# An antibody Fv against an Aeromonas HEAT repeat protein

The binder covered a patch of the target made of two loops and the helices beside them. Each loop presented a proline and an arginine, with aspartates nearby, so the surface set small nonpolar footholds among charges of both signs. The target was a HEAT repeat domain-containing protein from Aeromonas, possibly a single domain of it.

Target sequence: MMNNEQKLIHHLLAGVKDPRSDVKAAALIAIGESGMIDEDLFIAALEDGVKDPRADVKAAAHAGMGRMLRNSNRQ

Starting antibody Fv: VH: EVQLQESGPSLVKPSQTLSLTCSVTGDIDDVYQWSWIRKFPGNKLEYMGYISLEEITYYHPSLKSRISITRDTSKNQHYLQLSSVTTEDTATYYCANDGFRYWGEGTLVTVSA VL: DIVLTQSPATLSVTPGDSVSLSCRASQSVKQDFHWYQQKSHESPRLLIKYATVLESGIPSRFSGSGSGTDFTLSINSVETEDFGMYFCQQVHTETVTFGGGTKLEIK

Predicted complex (target, then binder):
Amino acid sequence: MMNNEQKLIHHLLAGVKDPRSDVKAAALIAIGESGMIDEDLFIAALEDGVKDPRADVKAAAHAGMGRMLRNSNRQ
Amino acid sequence: EVQLQESGPSLVKPSQTLSLTCSVTGDIDDVYQWSWIRKFPGNKLEYMGYISLEEITYYHPSLKSRISITRDTSKNQHYLQLSSVTTEDTATYYCANDGFRYWGEGTLVTVSA
Amino acid sequence: DIVLTQSPATLSVTPGDSVSLSCRASQSVKQDFHWYQQKSHESPRLLIKYATVLESGIPSRFSGSGSGTDFTLSINSVETEDFGMYFCQQVHTETVTFGGGTKLEIK
Repeated sequence: MMNNEQKLIHHLLAGVKDPRSDVKAAALIAIGESGMIDEDLFIAALEDGVKDPRADVKAAAHAGMGRMLRNSNRQ
Repeated sequence: EVQLQESGPSLVKPSQTLSLTCSVTGDIDDVYQWSWIRKFPGNKLEYMGYISLEEITYYHPSLKSRISITRDTSKNQHYLQLSSVTTEDTATYYCANDGFRYWGEGTLVTVSA
Repeated sequence: DIVLTQSPATLSVTPGDSVSLSCRASQSVKQDFHWYQQKSHESPRLLIKYATVLESGIPSRFSGSGSGTDFTLSINSVETEDFGMYFCQQVHTETVTFGGGTKLEIK
């Protein structure tokens, strides 16, 4: 049984698999805003996003990476 | 690889409910939404809607009063119900994954008195 | 709904010819756009995803171009197995739509 954090992680990872560019871009930004830098699947999603052939998704992935670094409380 | 197979009656009478099953096998870890699409005589394709793993549904507005898409996670099956059918609902019905890479073989449903 | 208009409706060619099929969207779909082949009695087969990306297992003679509203599927040196229907699709909105198709037939 997943707790609420696990459910939210699952939903964000589903968003990066959505075929619509706007949905995937929003999910990548939200992953970054979470600051959950130790979630390997979130890092993999951001890394995959920079390889997406669509420019708006690539941009969202780069922005997500920057937001992840800012929000993770790491130095 | 994902394999999809539609099943259900091939003949439905007008005013009845068309009911189809999509059975899914293979590696579904990457599949997040399952869609139903139909192809009318004359090669017109119509997107009918989807259901997600969270059971969020979307239905084409022209069908919204008559369509229901549901799933059974324990069986890896998704179901289409289309009520109050007419002869204009005669089509080949397909299920597909969210990337539209994998399609079922399609099943012809004829609506006839 | 976003309307996809494919042209021409029918394209008659000899094997070895190179062809281009057109699809125009009624409003921008960015690159949320796919091309399919469908032969008689078969399911649609994804050829090109996201306007330009060749799907795994599809011969390199197929290519796609375009963004926004104008999209082209190109087949370099048509082979006999390429004859059939070709459909475009937009997935930019939840109301996914398809073009009316182009029939590629032997001359």

All structures and binding effects described here were computed, and none was measured. Numbering runs sequentially along each chain, not by an antibody convention. Binder residues carry the label VH or VL, and unlabelled residues belong to the target.

At the start, VL Asp32 and VL Lys30 formed polar contacts around Ser21, VL Tyr50 and VL Val53 lay against Pro53, and VL Glu94 paired with Arg20. VH Tyr32, VH Gln33 and VH Glu54 met Ala14, Asp18 and His11, respectively. Each design was built from, and compared with, the best one so far, called the template.

## The VL loops over Pro19, Arg20 and Arg54

The first design combined VL D32V with VL Y50L and was predicted to diminish binding. VL Asp32 had hydrogen-bonded to the side chain and backbone of Ser21 and formed a salt bridge with Arg54, while VL Tyr50 rested on Pro53 and Arg54. Valine can make neither kind of polar bond, and leucine lacks the broad ring. The design could not be placed reliably on the target, so its own contacts were unknown.

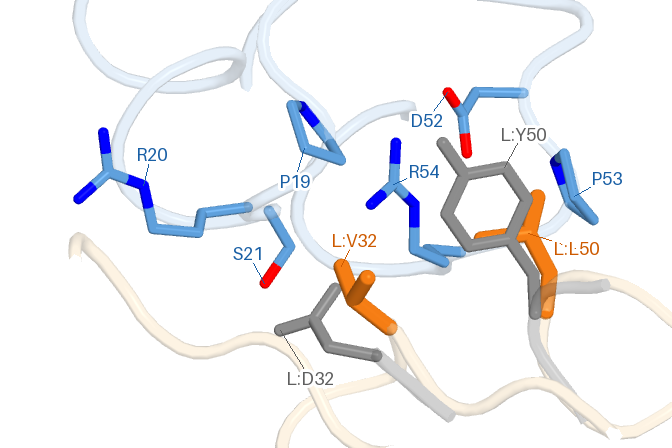
VL D32V and Y50L overlaid on the template's pose near Ser21, Pro53 and Arg54, with old side chains gray, new ones orange and target residues blue. The close-ups each come from a single predicted structure, whose polar contacts are dashed; the discussion ignores those that don't recur across predictions.

VL V91A with VL E94I also scored below the template. VL Val91 had only grazed Pro19 and Arg20, whereas VL Glu94 had formed a salt bridge with Arg20. The swaps shortened one side chain and removed the other's charge, and no dependable binding mode emerged to show which mattered.

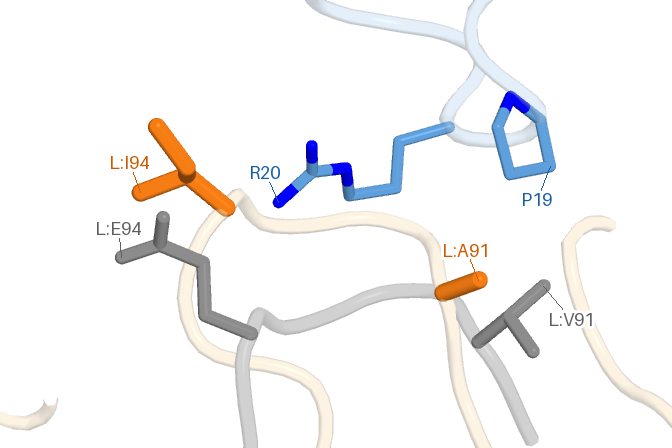
VL V91A and E94I beside Pro19 and Arg20.

Pairing VL V91F with VL T93S was predicted to boost binding greatly, and this design became the template. VL Phe91 settled against Pro19, which valine had scarcely reached, while VL Ser93 stayed as marginal to Arg20 as threonine had been. Aromatic faces suit proline rings, making phenylalanine the likelier contributor, though neither swap was tested alone.

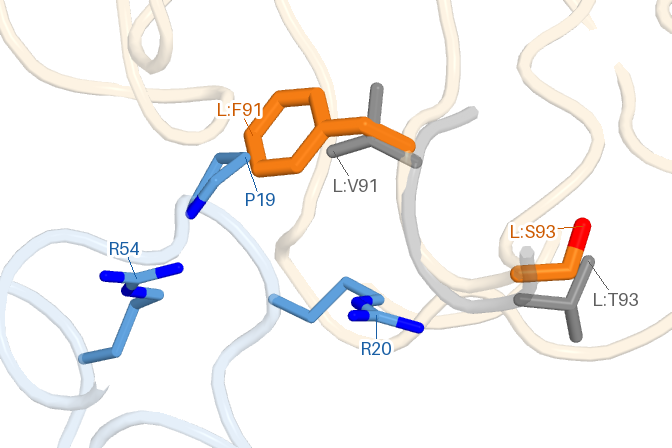
VL V91F and T93S with Pro19, Arg20 and Arg54.

## The helix face and the rim of the Arg20 loop

With VH Y32L and VL S93N, the design scored far below the template. In the template, VH Tyr32 spanned Leu13, Ala14 and Lys17; leucine kept the latter two but lost Leu13. VL Asn93 only brushed Arg20, as serine had. Reduced coverage of the helix was a plausible cause.

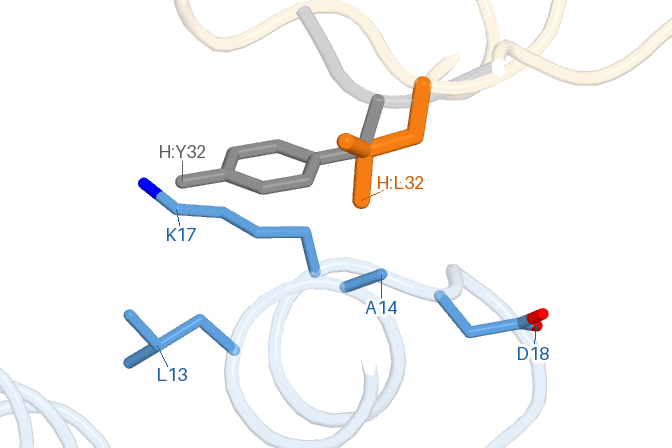
VH Y32L against Leu13, Ala14 and Lys17.

VL H92D plus VL E94W was predicted to diminish binding. VL His92 had made only faint contact with Arg20 and Asp22, and its replacement put a negative charge near Asp22. VL Trp94 still leaned on Arg20 but could not form the salt bridge. Both electrostatic changes looked unfavorable, and a new contact between VH Glu54 and His10 evidently did not compensate.

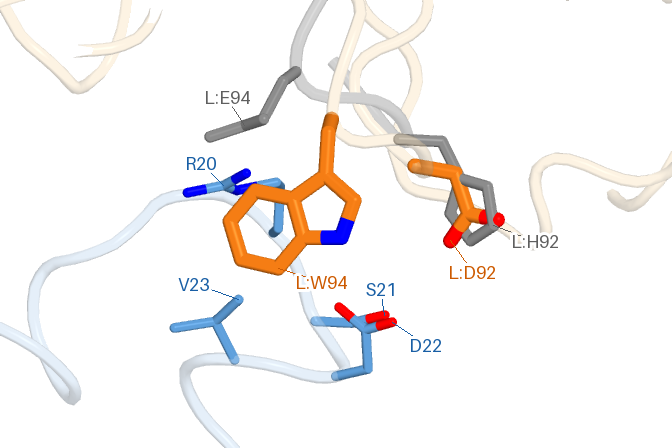
VL H92D and E94W near Arg20, Ser21 and Asp22.

## Polar contacts around Ser21

A large drop in predicted binding followed VH D98Q with VL D32T. VH Asp98 had sat at the fringe of Lys17 and Pro19, while VL Asp32 engaged Ser21 and Arg54. Threonine can hydrogen-bond but has no charge to offer an arginine. That may have mattered, although the modelled complex was too uncertain to tell.

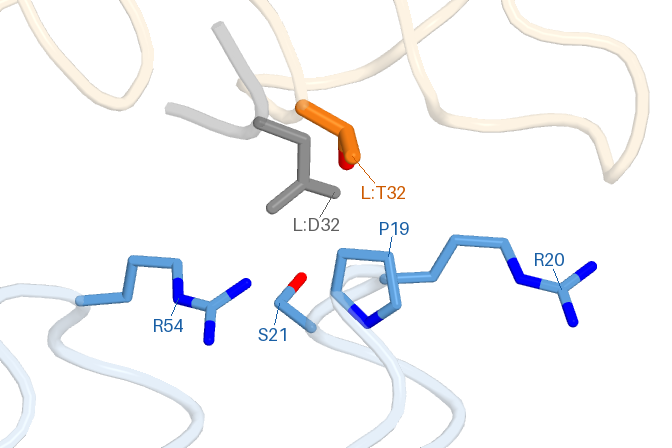
VL D32T among Pro19, Arg20, Ser21 and Arg54.

VL D32G together with VL E94K scored about level with the template, which was retained. VL Gly32 gave up the bonds to Ser21 and Arg54, and VL Lys94 traded the Arg20 salt bridge for a backbone hydrogen bond. The binder shifted: VH Tyr50 gained a hydrogen bond to Asp18 and lay against Asp18 and Pro19, while VH Glu54 left His11 and VL Lys30 lost Asp22. The new contacts may have offset the losses, so the two acids were apparently dispensable in this altered pose.

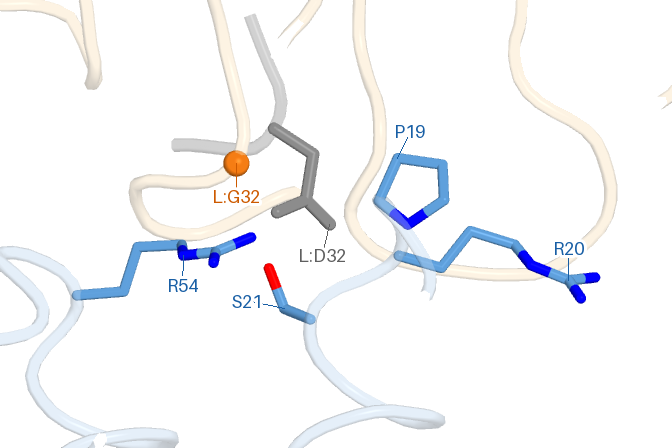
VL D32G near Ser21 and Arg54.

## Side chains facing the prolines and Asp18

Combining VH Y32V with VL F91Y was predicted to diminish binding sharply. Valine offered much less surface than the tyrosine that had covered Leu13, Ala14 and Lys17, and VL Tyr91 added a hydroxyl to the ring that had met Pro19. Either could have been costly, and no trustworthy placement was found.

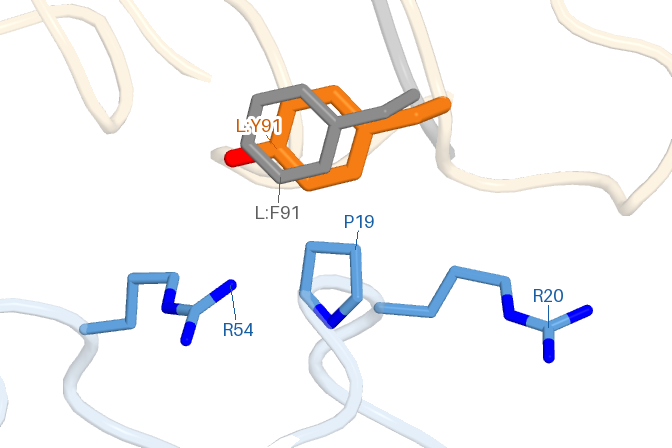
VL F91Y with Pro19, Arg20 and Arg54.

The design carrying VH F100W and VL F91L scored below the template. VH Trp100 remained as peripheral to Pro19 as phenylalanine had been. VL Leu91 preserved the Pro19 contact, and VL Asp32 gained one with Arg20. The contacts did not explain the decline, though leucine may fit proline less well than a flat ring does.

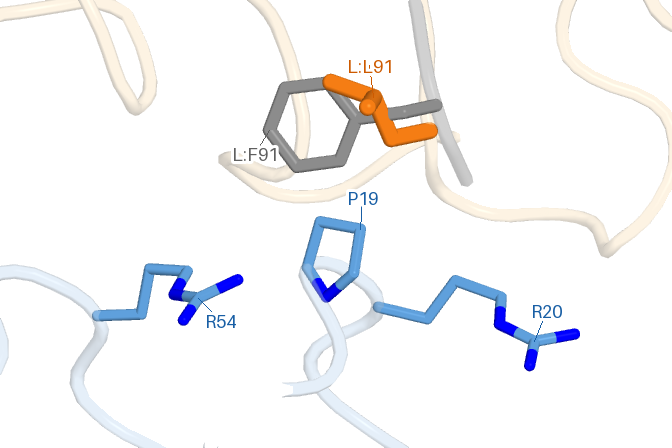
VL F91L next to Pro19 and Arg20.

VH G99P and VL Y50K gave a design that scored far below the template. VH Gly99 had hardly touched Pro19, but proline there would restrict the CDR-H3 backbone. Lysine replaced the ring lying on Pro53 and Arg54, potentially bringing like charges together. Both explanations remained conjecture, because the binder's position was unresolved.

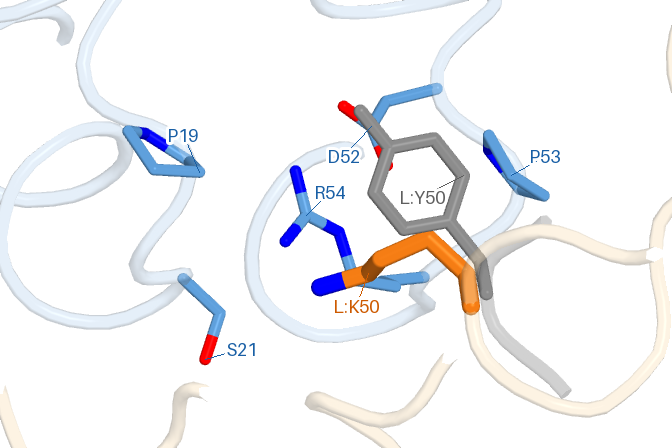
VL Y50K overlaid on the template's pose near Asp52, Pro53 and Arg54.

Swapping in VH Q33L and VL S93G was predicted to diminish binding. VH Gln33 had hydrogen-bonded to Asp18, whereas leucine rested against Pro19. VL Gly93 stayed at the edge of Arg20, but VL Glu94 lost its salt bridge to that arginine, perhaps because glycine loosened the loop. The new contacts, including one between VL Asp32 and Arg20, seemingly did not repay the polar losses.

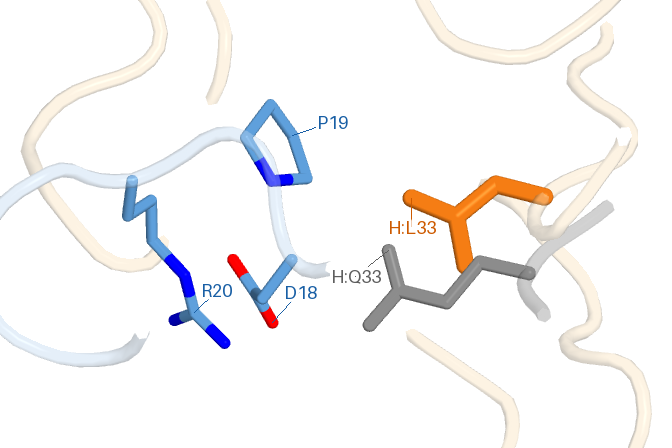
VH Q33L beside Asp18, Pro19 and Arg20.

## The acidic patch at Asp22 and Asp56

VL K30R with VL F91L scored far below the template and yielded no reliable complex. VL Lys30 had formed salt bridges with Asp22 and Asp56, and VL Phe91 had covered Pro19. The earlier design containing VL Leu91 had held its pose, hinting that arginine's bulkier tip fitted poorly despite its matching charge. That design also carried VH F100W, however, so the comparison was imperfect.

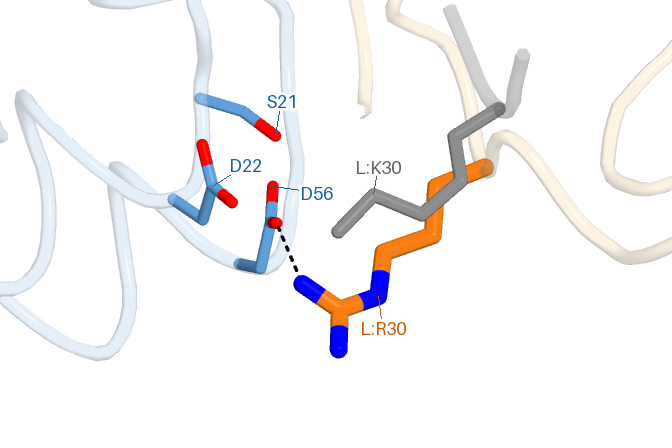
VL K30R facing Ser21, Asp22 and Asp56.

Predicted binding fell with VH F100E and VL K30S. VH Glu100 lost even phenylalanine's slight contact with Pro19. VL Ser30, short and neutral, only skimmed Ser21 and Asp56 and made no salt bridges. VH Glu54 also came away from His11. The result was consistent with the acidic patch favoring a long, positive side chain.

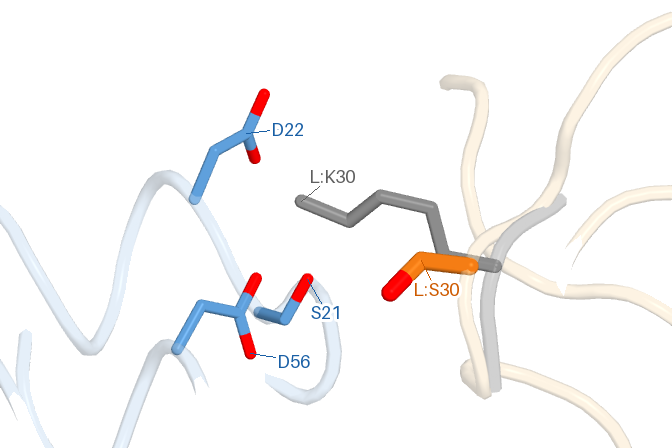
VL K30S near Ser21, Asp22 and Asp56.

## The stretch from Pro19 to Arg54

Introducing VL D32W and VL Y50Q was predicted to diminish binding greatly. Tryptophan put a large ring where a small acid had bonded to Ser21 and Arg54, and glutamine removed the aromatic cover from Pro53 and Arg54. Crowding and lost packing were both possible, but no credible pose was available to inspect.

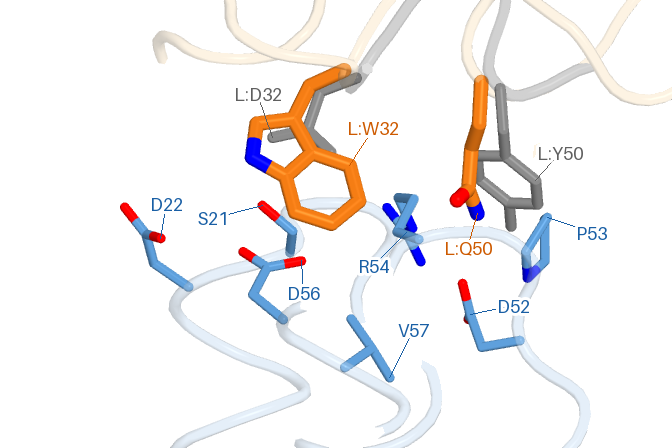
VL D32W and Y50Q overlaid on the template's pose around Ser21, Pro53 and Arg54.

VH F100W alongside VL F91R scored far below the template, leaving the binding mode uncertain. VH Trp100 had previously been accommodated with VL Leu91, which pointed to the arginine. It replaced the nonpolar partner of Pro19 with a positive charge near Arg20 and Arg54, a likely mismatch.

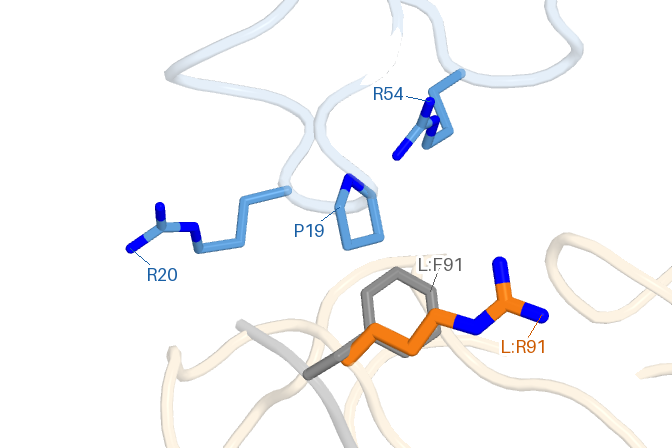
VL F91R among Pro19, Arg20 and Arg54.

For VL E55M with VL F91V, the prediction was a steep loss of binding, again without a settled pose. VL Glu55 had made no lasting target contact. The other swap restored the valine that had scarcely reached Pro19, supporting the case for phenylalanine, although an indirect effect of methionine could not be excluded.

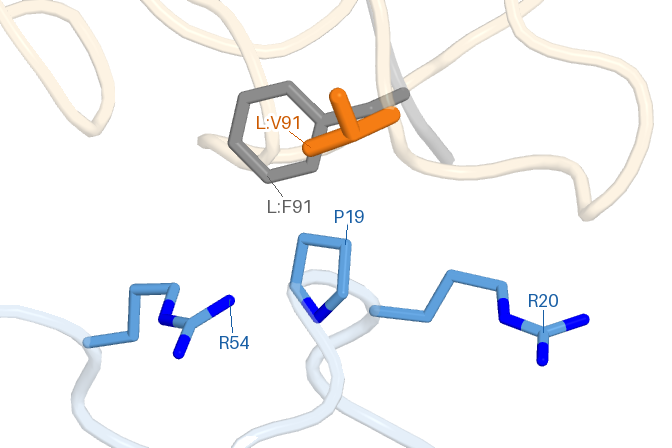
VL F91V with Pro19, Arg20 and Arg54.

## Asp18 and the margins of its loop

VH Q33G combined with VH D98R was predicted to boost binding, and the design became the template. Glycine surrendered the hydrogen bond to Asp18. VH Arg98, replacing an aspartate that had only grazed Lys17 and Pro19, formed a salt bridge with Asp18 and lay against Pro19. This pairing probably outweighed both its closeness to the positive Arg20 and the loss of the hydrogen bond from VH Glu54 to His11. Glycine may have made room for it.

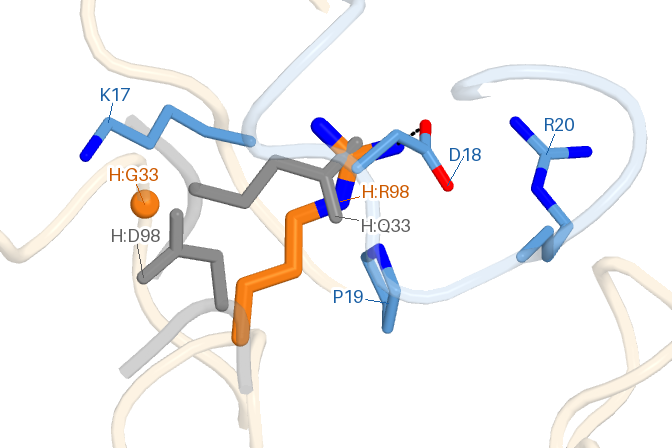
VH D98R and Q33G around Lys17, Asp18, Pro19 and Arg20.

With VH S52T and VL H92F, the design scored above the template, and both swaps were kept. Neither serine nor threonine at VH position 52 held a steady target contact. VL His92 had brushed Arg20 and Ser21, VL Phe92 brushed only Arg20, and VH Arg98 lost its packing against Pro19. These contacts did not account for the gain.

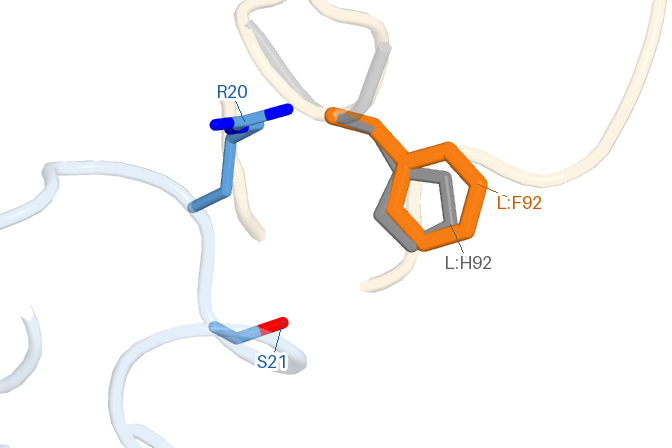
VL H92F beside Arg20 and Ser21.

## What the target favors in a binder

That last design was the best overall. It scored far above the start, had a confidently modelled interface, and carried VH Q33G, S52T and D98R with VL V91F, H92F and T93S.

Final design: VH: EVQLQESGPSLVKPSQTLSLTCSVTGDIDDVYGWSWIRKFPGNKLEYMGYITLEEITYYHPSLKSRISITRDTSKNQHYLQLSSVTTEDTATYYCANRGFRYWGEGTLVTVSA VL: DIVLTQSPATLSVTPGDSVSLSCRASQSVKQDFHWYQQKSHESPRLLIKYATVLESGIPSRFSGSGSGTDFTLSINSVETEDFGMYFCQQFFSETVTFGGGTKLEIK

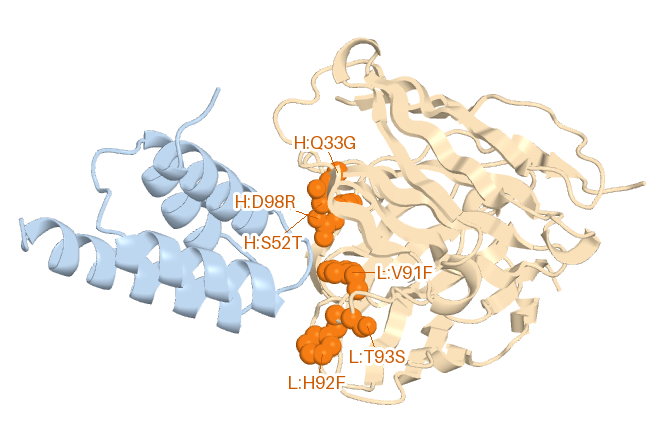
The whole final complex, with the target pale blue, the binder pale orange and side chains that differ from the start as orange spheres.

The predictions favored aromatic rings at VL 91 against Pro19, at VL 50 against Pro53 and Arg54, and at VH 32 along the helix near Lys17. VL Val53 added nonpolar contact with Pro53, and VH Glu54 met His11, though neither was varied.

Around these, the predictions favored complementary charges: arginine at VH 98 for Asp18, accompanied by glycine at VH 33; lysine at VL 30 for Asp56; aspartate at VL 32 for Ser21 and Arg54; and glutamate at VL 94 for Arg20. Those two acids were replaced without predicted cost only when the pose shifted.

Because swaps came in pairs, the cautions are inferences. The predictions argued against smaller or charged replacements for the key rings, tyrosine at VL 91, an acid at VL 92 beside Asp22, and a bulky ring at VL 32. They also warned against assuming that arginine can stand in for lysine at VL 30.